The binder in this story covered one face of the small ribosomal subunit protein bS6 from Spirochaetaceae. That surface was a stretch of beta strands and adjoining loops, where hydrophobic side chains lay among charged and polar ones.

The target sequence was: MRTYEAACVFKAEEEKYQASREEVLKVLKELGAESIKEHDMAVRTLAYQIEGELQAHYLVFEFKMDPASAHQIEDRVKYFDDLLRILVTRQDD

The starting design, an 86-residue helical minibinder, was: SILEILELVFEVVDIIKNGDLTEEEAEELIQEAREEIAKELDEMLKRGYITEEERQAIFALSIGLLYQGFNKRFNSDGPVPLRLNQ

Predicted structure:
Amino acid sequence: MRTYEAACVFKAEEEKYQASREEVLKVLKELGAESIKEHDMAVRTLAYQIEGELQAHYLVFEFKMDPASAHQIEDRVKYFDDLLRILVTRQDD
Amino acid sequence: SILEILELVFEVVDIIKNGDLTEEEAEELIQEAREEIAKELDEMLKRGYITEEERQAIFALSIGLLYQGFNKRFNSDGPVPLRLNQ
């Protein structure tokens, strides 16, 4: 078990953000995430458009997961239309 | 960590947007943030927490956010650096 961060960039519309956030959270739980914490970074103006969006909702999930499972996260969520970007990294604790 | 980098980025953006900084003071703050972000990313790369491709992507995203805030505040059109050594 290692500590990971999943930096997520969601569409800014509240209903789309909440639905896609719940979809990502479900994937994390299915992959065995423990001690999940959410760090809401709010809606921010983007430096450049992402898929036609000028604003996005930034959220970082922090969790513990087996490394083999953590490597599956990006593939499991890659077709979520309202998740614009995701980056999963190991935290340096 | 990525959270620490994003916290720094958004804190600096908020200071530039809402503060009484001169353009020169804001540029100085951005340069200091750029150096701190580069150091953290280099450490993460050395520890194997990210790849070189991820380091470049996170840096470009971070710098883009900083300069978007700066350009909006001061009506600047400058492009932002997309690589650590630019």
């Amino acid at each position: 078990m290692r500590t990971y961060e999943a930096a997520c960039v969601f569409k800014a519309e509240e209903e789309k953000y909440q639905a896609s956030r719940e979809e990502v959270l479900k994937v994390l739980k299915e992959l065995g995430a423990e001690s999940i914490k959410e760090h809401d970074m709010a809606v921010r103006t983007l430096a450049y458009q992402i898929e036609g969006e000028l604003q996005a909702h930034y959220l970082v999930f922090e969790f513990k997961m087996d490394p083999a499972s953590a490597h599956q996260i990006e593939d499991r969520v890659k077709y979520f239309d309202d998740l614009l970007r995701i980056l999963v990294t190991r935290q340096d604790d | 960590s990525i959270l620490e980098i994003l916290e720094l980025v958004f804190e600096v953006v908020d200071i530039i947007k809402n503060g009484d900084l001169t353009e020169e003071e804001a540029e100085e703050l951005i340069q200091e943030a750029r150096e701190e972000i580069a150091k953290e990313l280099d450490e993460m790369l050395k520890r194997g927490y990210i790849t070189e491709e991820e380091r470049q992507a996170i840096f470009a995203l971070s710098i883009g956010l900083l300069y978007q805030g700066f350009n909006k505040r001061f009506n600047s059109d400058g492009p932002v650096p997309l690589r650590l050594n630019q």

Every structure and every effect on binding described here was computed, and none was measured. Each candidate was made by mutating the best binder so far, the incumbent, and was then compared with it.

## Candidate 1: helices 1 and 3

We began with Ile2Val/Gln68Arg. The binder's Ile2, in helix 1, made a backbone hydrogen bond to target Glu5 and rested on target Thr89, while Gln68, in helix 3, lay against target Ala47.

The pair was predicted to impair binding, so the starting design stayed. The candidate could not be placed on the target with confidence. A shorter side chain or an added charge might have been responsible, but the two could not be separated.

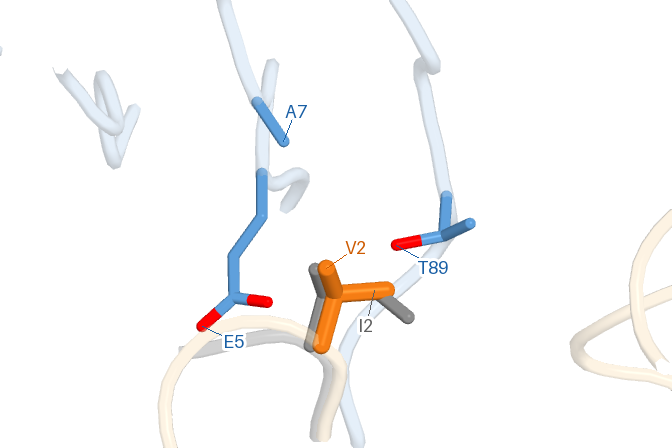
Ile2Val near target Glu5, Ala7 and Thr89, with the old side chain in gray, the new one in orange and target residues in blue. Only one of the repeated predictions is pictured each time, with dashes for its possible hydrogen bonds; a bond that most other predictions lack is treated as absent in the text.

## Candidate 2: position 2

Ile2Tyr put an aromatic ring in place of the same isoleucine, the one touching target Glu5 and Thr89.

This candidate was expected to be a stronger binder and became the incumbent. Tyr2 kept the backbone hydrogen bond and traded Thr89 for target Ala7 and Leu87, a nonpolar patch that probably suited the ring. Nearby, the binder's Leu3 gained a backbone hydrogen bond to target Glu5, and its Glu7 settled against target Met41.

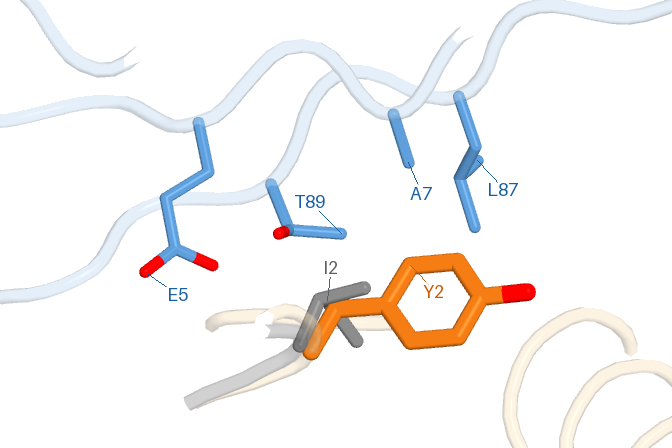
Ile2Tyr with target Glu5, Ala7, Leu87 and Thr89.

## Candidate 3: helices 1 and 2

Next came Phe10Arg/Arg47His. In helix 1, Phe10 nestled against target Met41, Arg44 and Tyr58; in helix 2, Arg47 only grazed target Asp93 in the incumbent.

The modelled interface deteriorated sharply, and both mutations were dropped. No reliable binding mode emerged. An arginine at position 10 would bring positive charge close to target Arg44, a plausible problem, though the histidine could also have contributed.

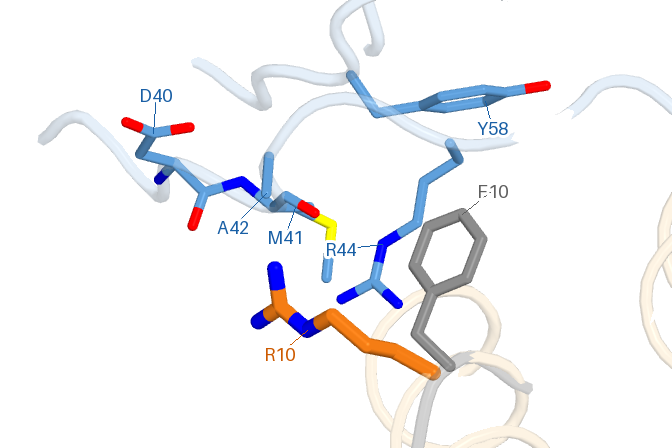
Phe10Arg, laid onto the earlier design's pose, with target Met41, Arg44 and Tyr58.

## Candidate 4: position 3

Leu3Ala trimmed a helix 1 residue that touched target His39, Met41 and Val60 and hydrogen-bonded through its backbone to target Glu5.

It was predicted to destabilize the complex severely, and leucine stayed. The binder's position on the target became uncertain. Alanine can still make a backbone hydrogen bond, so the likely loss was the leucine's hydrophobic bulk.

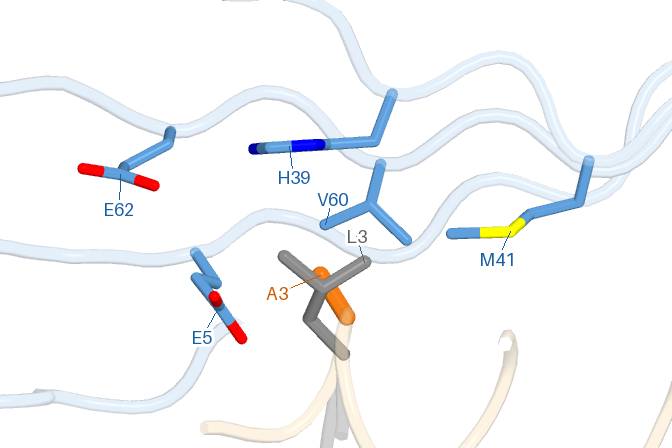
Leu3Ala among target Glu5, His39, Met41 and Val60.

## Candidate 5: position 10

Phe10Gln replaced the ring that sat against target Met41, Arg44 and Tyr58, with no other change.

The modelled interaction got much weaker, and the incumbent held. Again there was no trustworthy pose. Because even a neutral polar residue fared badly here, the phenylalanine's broad nonpolar face probably mattered in itself, beyond any question of charge.

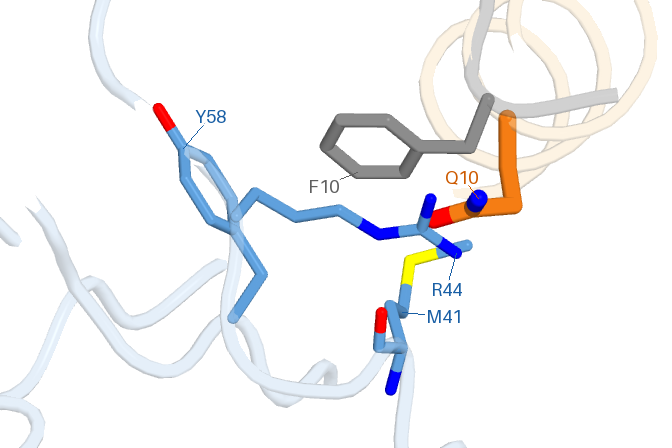
Phe10Gln, laid onto the earlier design's pose, beside target Met41, Arg44 and Tyr58.

## Candidate 6: position 64

Gly64Ala added a methyl group in helix 3, where the glycine just brushed target Ala47.

The mutation was predicted to improve binding and was carried forward. Ala64 made equally little contact, although the binder's Tyr49 now reached target Gln91. Alanine favors a helix more than glycine does, so a steadier helix 3 was one possible explanation.

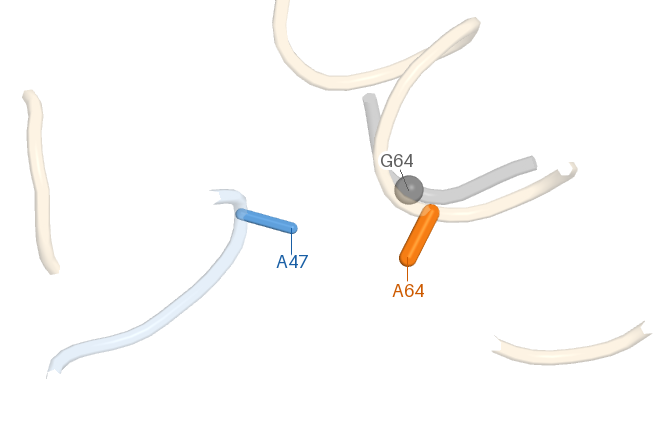
Gly64Ala opposite target Ala47.

## Candidate 7: position 54

Glu54Asp shortened a helix 3 side chain that leaned on target Leu87.

The result was expected to be a weaker binder, so glutamate remained. Asp54 scarcely reached Leu87. With the charge unchanged, the missing methylene probably counted: the stem of a glutamate can cover a hydrophobic neighbor, and aspartate is also less suited to helices.

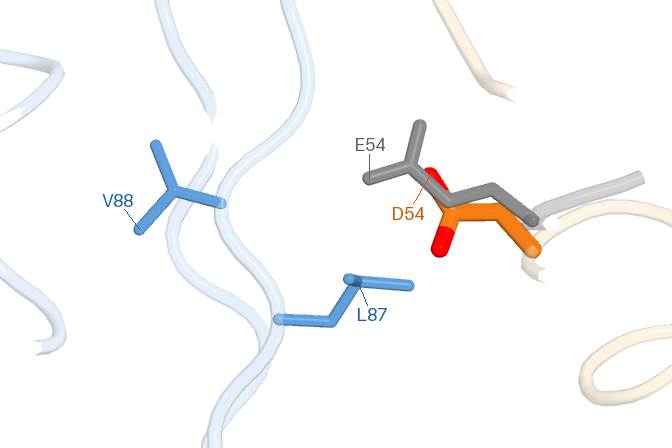
Glu54Asp near target Leu87 and Val88.

## Candidate 8: position 3 again

Leu3Ala was then tried on the incumbent carrying Ala64. The leucine still lay against target His39, Met41 and Val60, with its backbone bonded to target Glu5.

Once more the modelled interface deteriorated badly, and the mutation was discarded. As before, no dependable pose was found, which reinforced the inference that this patch needed more than a methyl group.

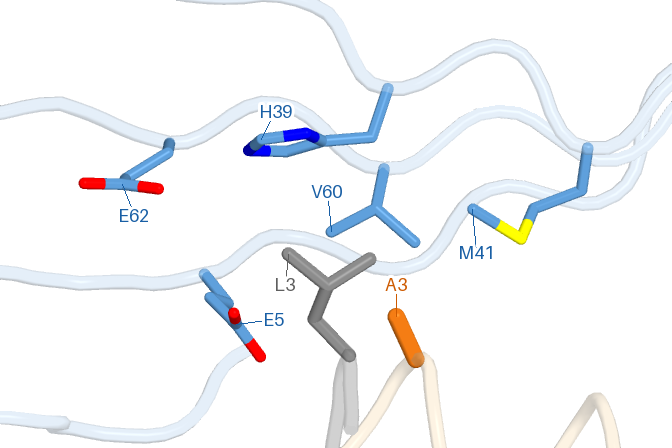
Leu3Ala with target Glu5, His39, Met41 and Val60.

## Candidate 9: positions 2 and 61

Tyr2Ile/Leu61Asp restored the original residue at position 2 and placed an acid in helix 3. Tyr2 had covered target Ala7 and Leu87 and bonded to target Glu5, whereas Leu61 had hardly met target Tyr48.

This pair was predicted to stabilize the complex greatly and took over as incumbent. Asp61 lay against Tyr48 and hydrogen-bonded to it. Ile2 kept its backbone bond and touched target Leu87 and Thr89. Elsewhere, the binder's Leu6 gained contact with target Tyr58, and its Tyr49 formed a hydrogen bond to target Asp92.

A carboxylate is a good partner for a tyrosine hydroxyl, and Tyr2 had earlier outperformed isoleucine, so Asp61 was the likelier source of the gain. It was never tested alone, however.

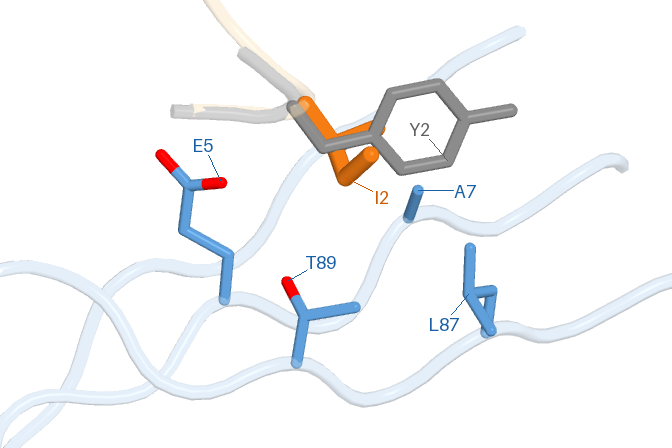
Tyr2Ile with target Glu5, Ala7, Leu87 and Thr89.

## Candidate 10: position 64 again

Ala64Phe put a large ring where the alanine had only skimmed target Ala47.

The modelled interaction became far weaker, so Ala64 stayed. Phe64 did press against target Ala47 and Tyr48, and the binder's Asp61 gained a salt bridge to target Arg85. But in helix 1, Ile2 lost target Leu87 and Leu6 lost target Tyr58. The ring may have nudged the binder out of its seat, buying local contacts at the expense of distant ones.

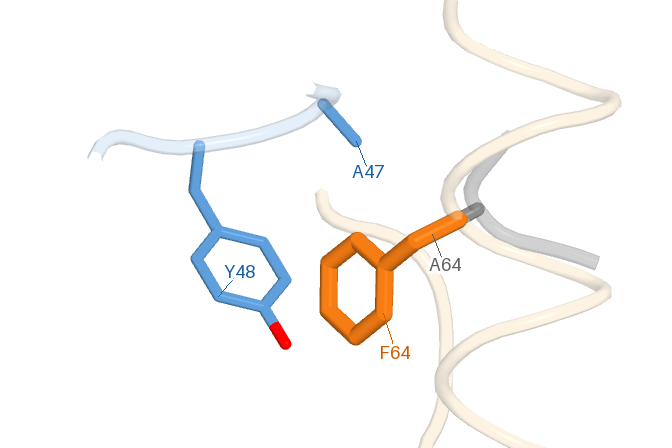
Ala64Phe beside target Ala47 and Tyr48.

## Candidate 11: positions 1 and 47

In Ser1Gly/Arg47Lys, the outgoing serine at the binder's N-terminus had hydrogen-bonded to target Glu5, and the arginine had formed a salt bridge with target Asp92.

The modelled interface improved, and both mutations were adopted. Lys47 preserved the salt bridge, Gly1 made only glancing contact with target Glu5 and Gln91, and the binder's Arg83 came away from target Tyr48. These contacts did not explain the gain, and neither mutation could be credited alone.

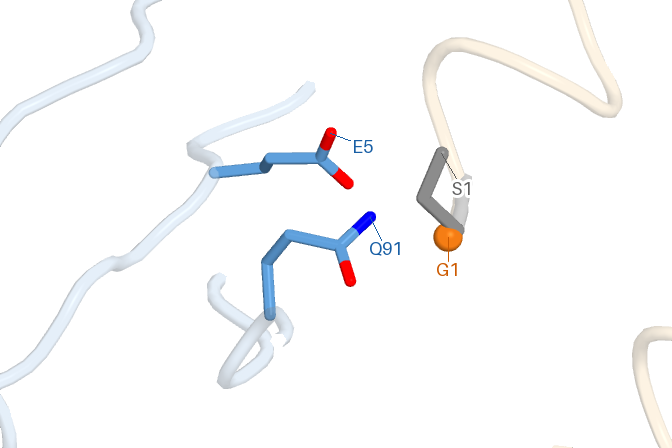
Ser1Gly near target Glu5 and Gln91.

## Candidate 12: positions 57 and 58

Ala57Arg/Ile58Val changed two neighbors in helix 3. Ala57 had no consistent contact with the target, while Ile58 rested on target Leu87.

Predicted binding was essentially unchanged, and the incumbent was retained. Both Arg57 and Val58 touched Leu87 only lightly. Either the isoleucine's contact was modest in value, or the arginine offset its loss.

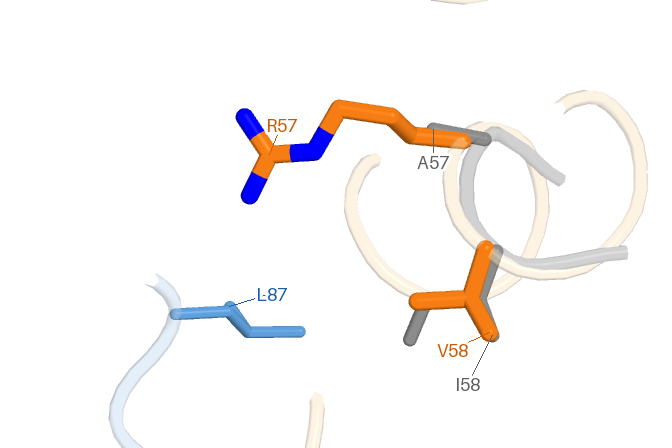
Ala57Arg/Ile58Val next to target Leu87.

## Candidate 13: positions 7 and 50

Glu7Asp/Ile50Asp introduced two aspartates. Glu7 in helix 1 had lain along target Met41, and Ile50, in the loop after helix 2, against target Thr89.

This candidate was expected to be a much weaker binder and was set aside. Each aspartate barely reached its old partner. Target Asp92 lost its salt bridge to the binder's Lys47 and its hydrogen bond to Tyr49. The binder's Ile2 shifted from target Thr89 toward Glu5 and Ala7, and its Glu4 came near the like charge of target Glu5. Replacing a hydrophobic loop residue with an acid may have unsettled this region, though either mutation could have contributed.

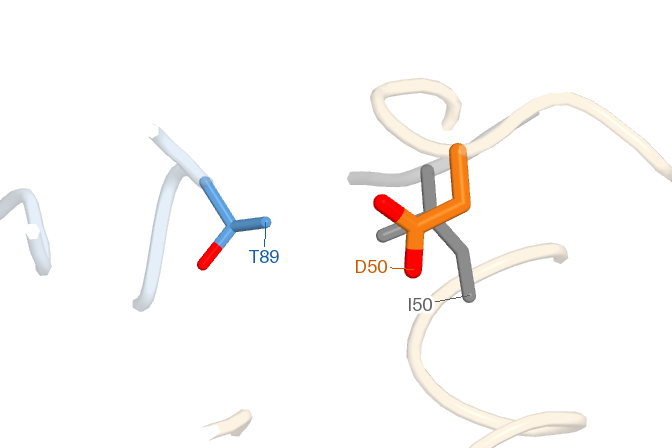
Ile50Asp beside target Thr89.

## Candidate 14: positions 2 and 64

Ile2Ser/Ala64Trp altered both an isoleucine that touched target Glu5, Leu87 and Thr89 and an alanine at the fringe of target Ala47.

Together they were predicted to impair binding severely, and neither was kept. The model gave no convincing placement. Serine would remove hydrophobic cover, and tryptophan would add bulk where phenylalanine had already fared poorly, so both were suspects.

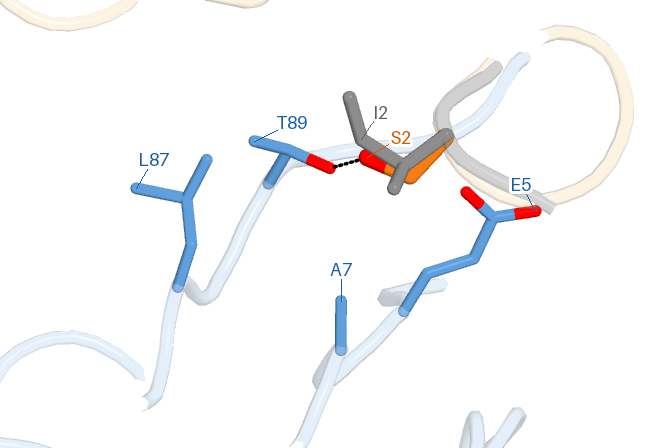
Ile2Ser with target Glu5, Ala7, Leu87 and Thr89.

## Candidate 15: positions 6 and 7

Leu6Ile/Glu7Val placed two beta-branched residues in helix 1. Both old side chains had touched target Met41, and Leu6 also reached target Tyr58.

The modelled interaction stayed about as strong, leaving the incumbent in place. Both new residues contacted Met41, but Ile6 no longer reached Tyr58. The binder's Leu3 lost Met41, and its Ile2 moved from target Thr89 toward Glu5 and Ala7. This patch seemed to tolerate some reshuffling as long as Met41 remained covered.

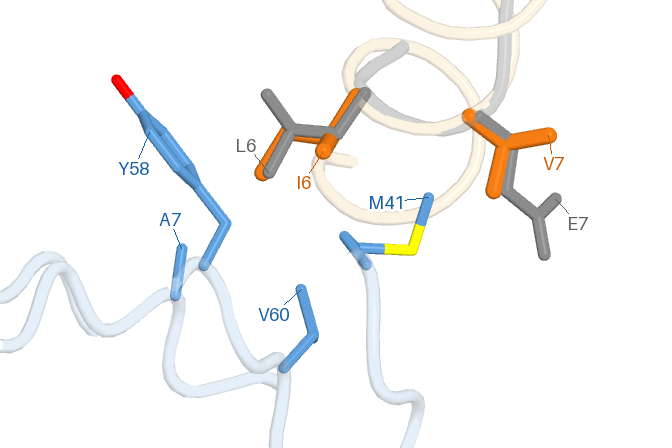
Leu6Ile/Glu7Val near target Ala7, Met41, Tyr58 and Val60.

## Candidate 16: position 80

Val80Gly removed a side chain in the binder's C-terminal loop that had no lasting contact with the target.

It made no real difference to predicted binding and was not adopted. Gly80 also stayed clear of the target, consistent with a position outside the interface.

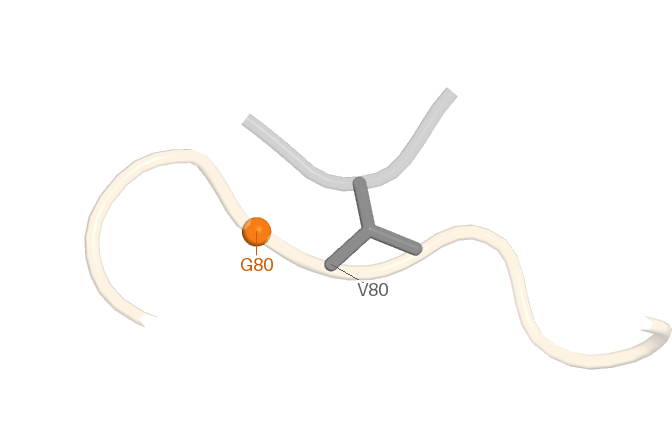
Val80Gly, with the old binder laid onto the new pose and no target residue close enough to draw.

## The design and its target

The overall best was candidate 11, which differed from the start by Ser1Gly/Arg47Lys/Leu61Asp/Gly64Ala. It was expected to be a much stronger binder than the starting design, and its interface was modelled with confidence.

Its sequence was: GILEILELVFEVVDIIKNGDLTEEEAEELIQEAREEIAKELDEMLKKGYITEEERQAIFADSIALLYQGFNKRFNSDGPVPLRLNQ

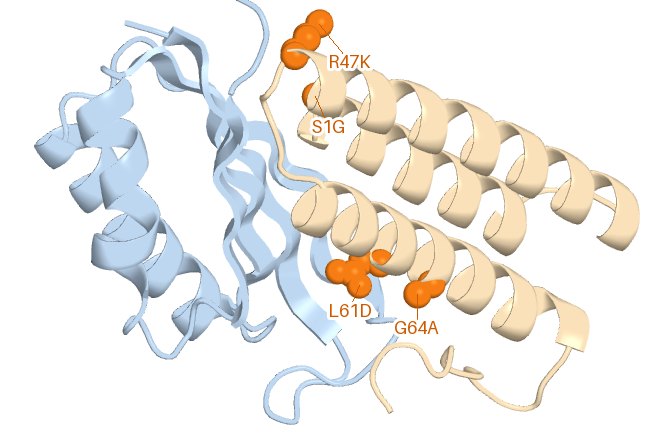
The final complex, with the target in pale blue, the binder in pale orange and side chains that differ from the start as orange spheres.

Above all, the predictions favored large hydrophobic side chains on helix 1: Leu3 against target His39, Met41 and Val60, and Phe10 against target Met41, Arg44 and Tyr58. Position 2 did well with isoleucine or tyrosine, its backbone bonded to target Glu5, while positions 6 and 7 allowed some variation over target Met41.

Around that core, the favored design paired Asp61 with target Tyr48, and Lys47 and Tyr49 with target Asp92. It also kept a salt bridge from Asp14 to target Arg44, which no mutation probed. Ile50 covered target Thr89, glutamate was preferred to aspartate at position 54 for reaching target Leu87, and alanine was the best residue tried at position 64.

The predictions argued against shrinking Leu3, making Phe10 polar or putting an aromatic ring at position 64. With less certainty, they also disfavored small residues at position 2 and the pair of aspartates at positions 7 and 50.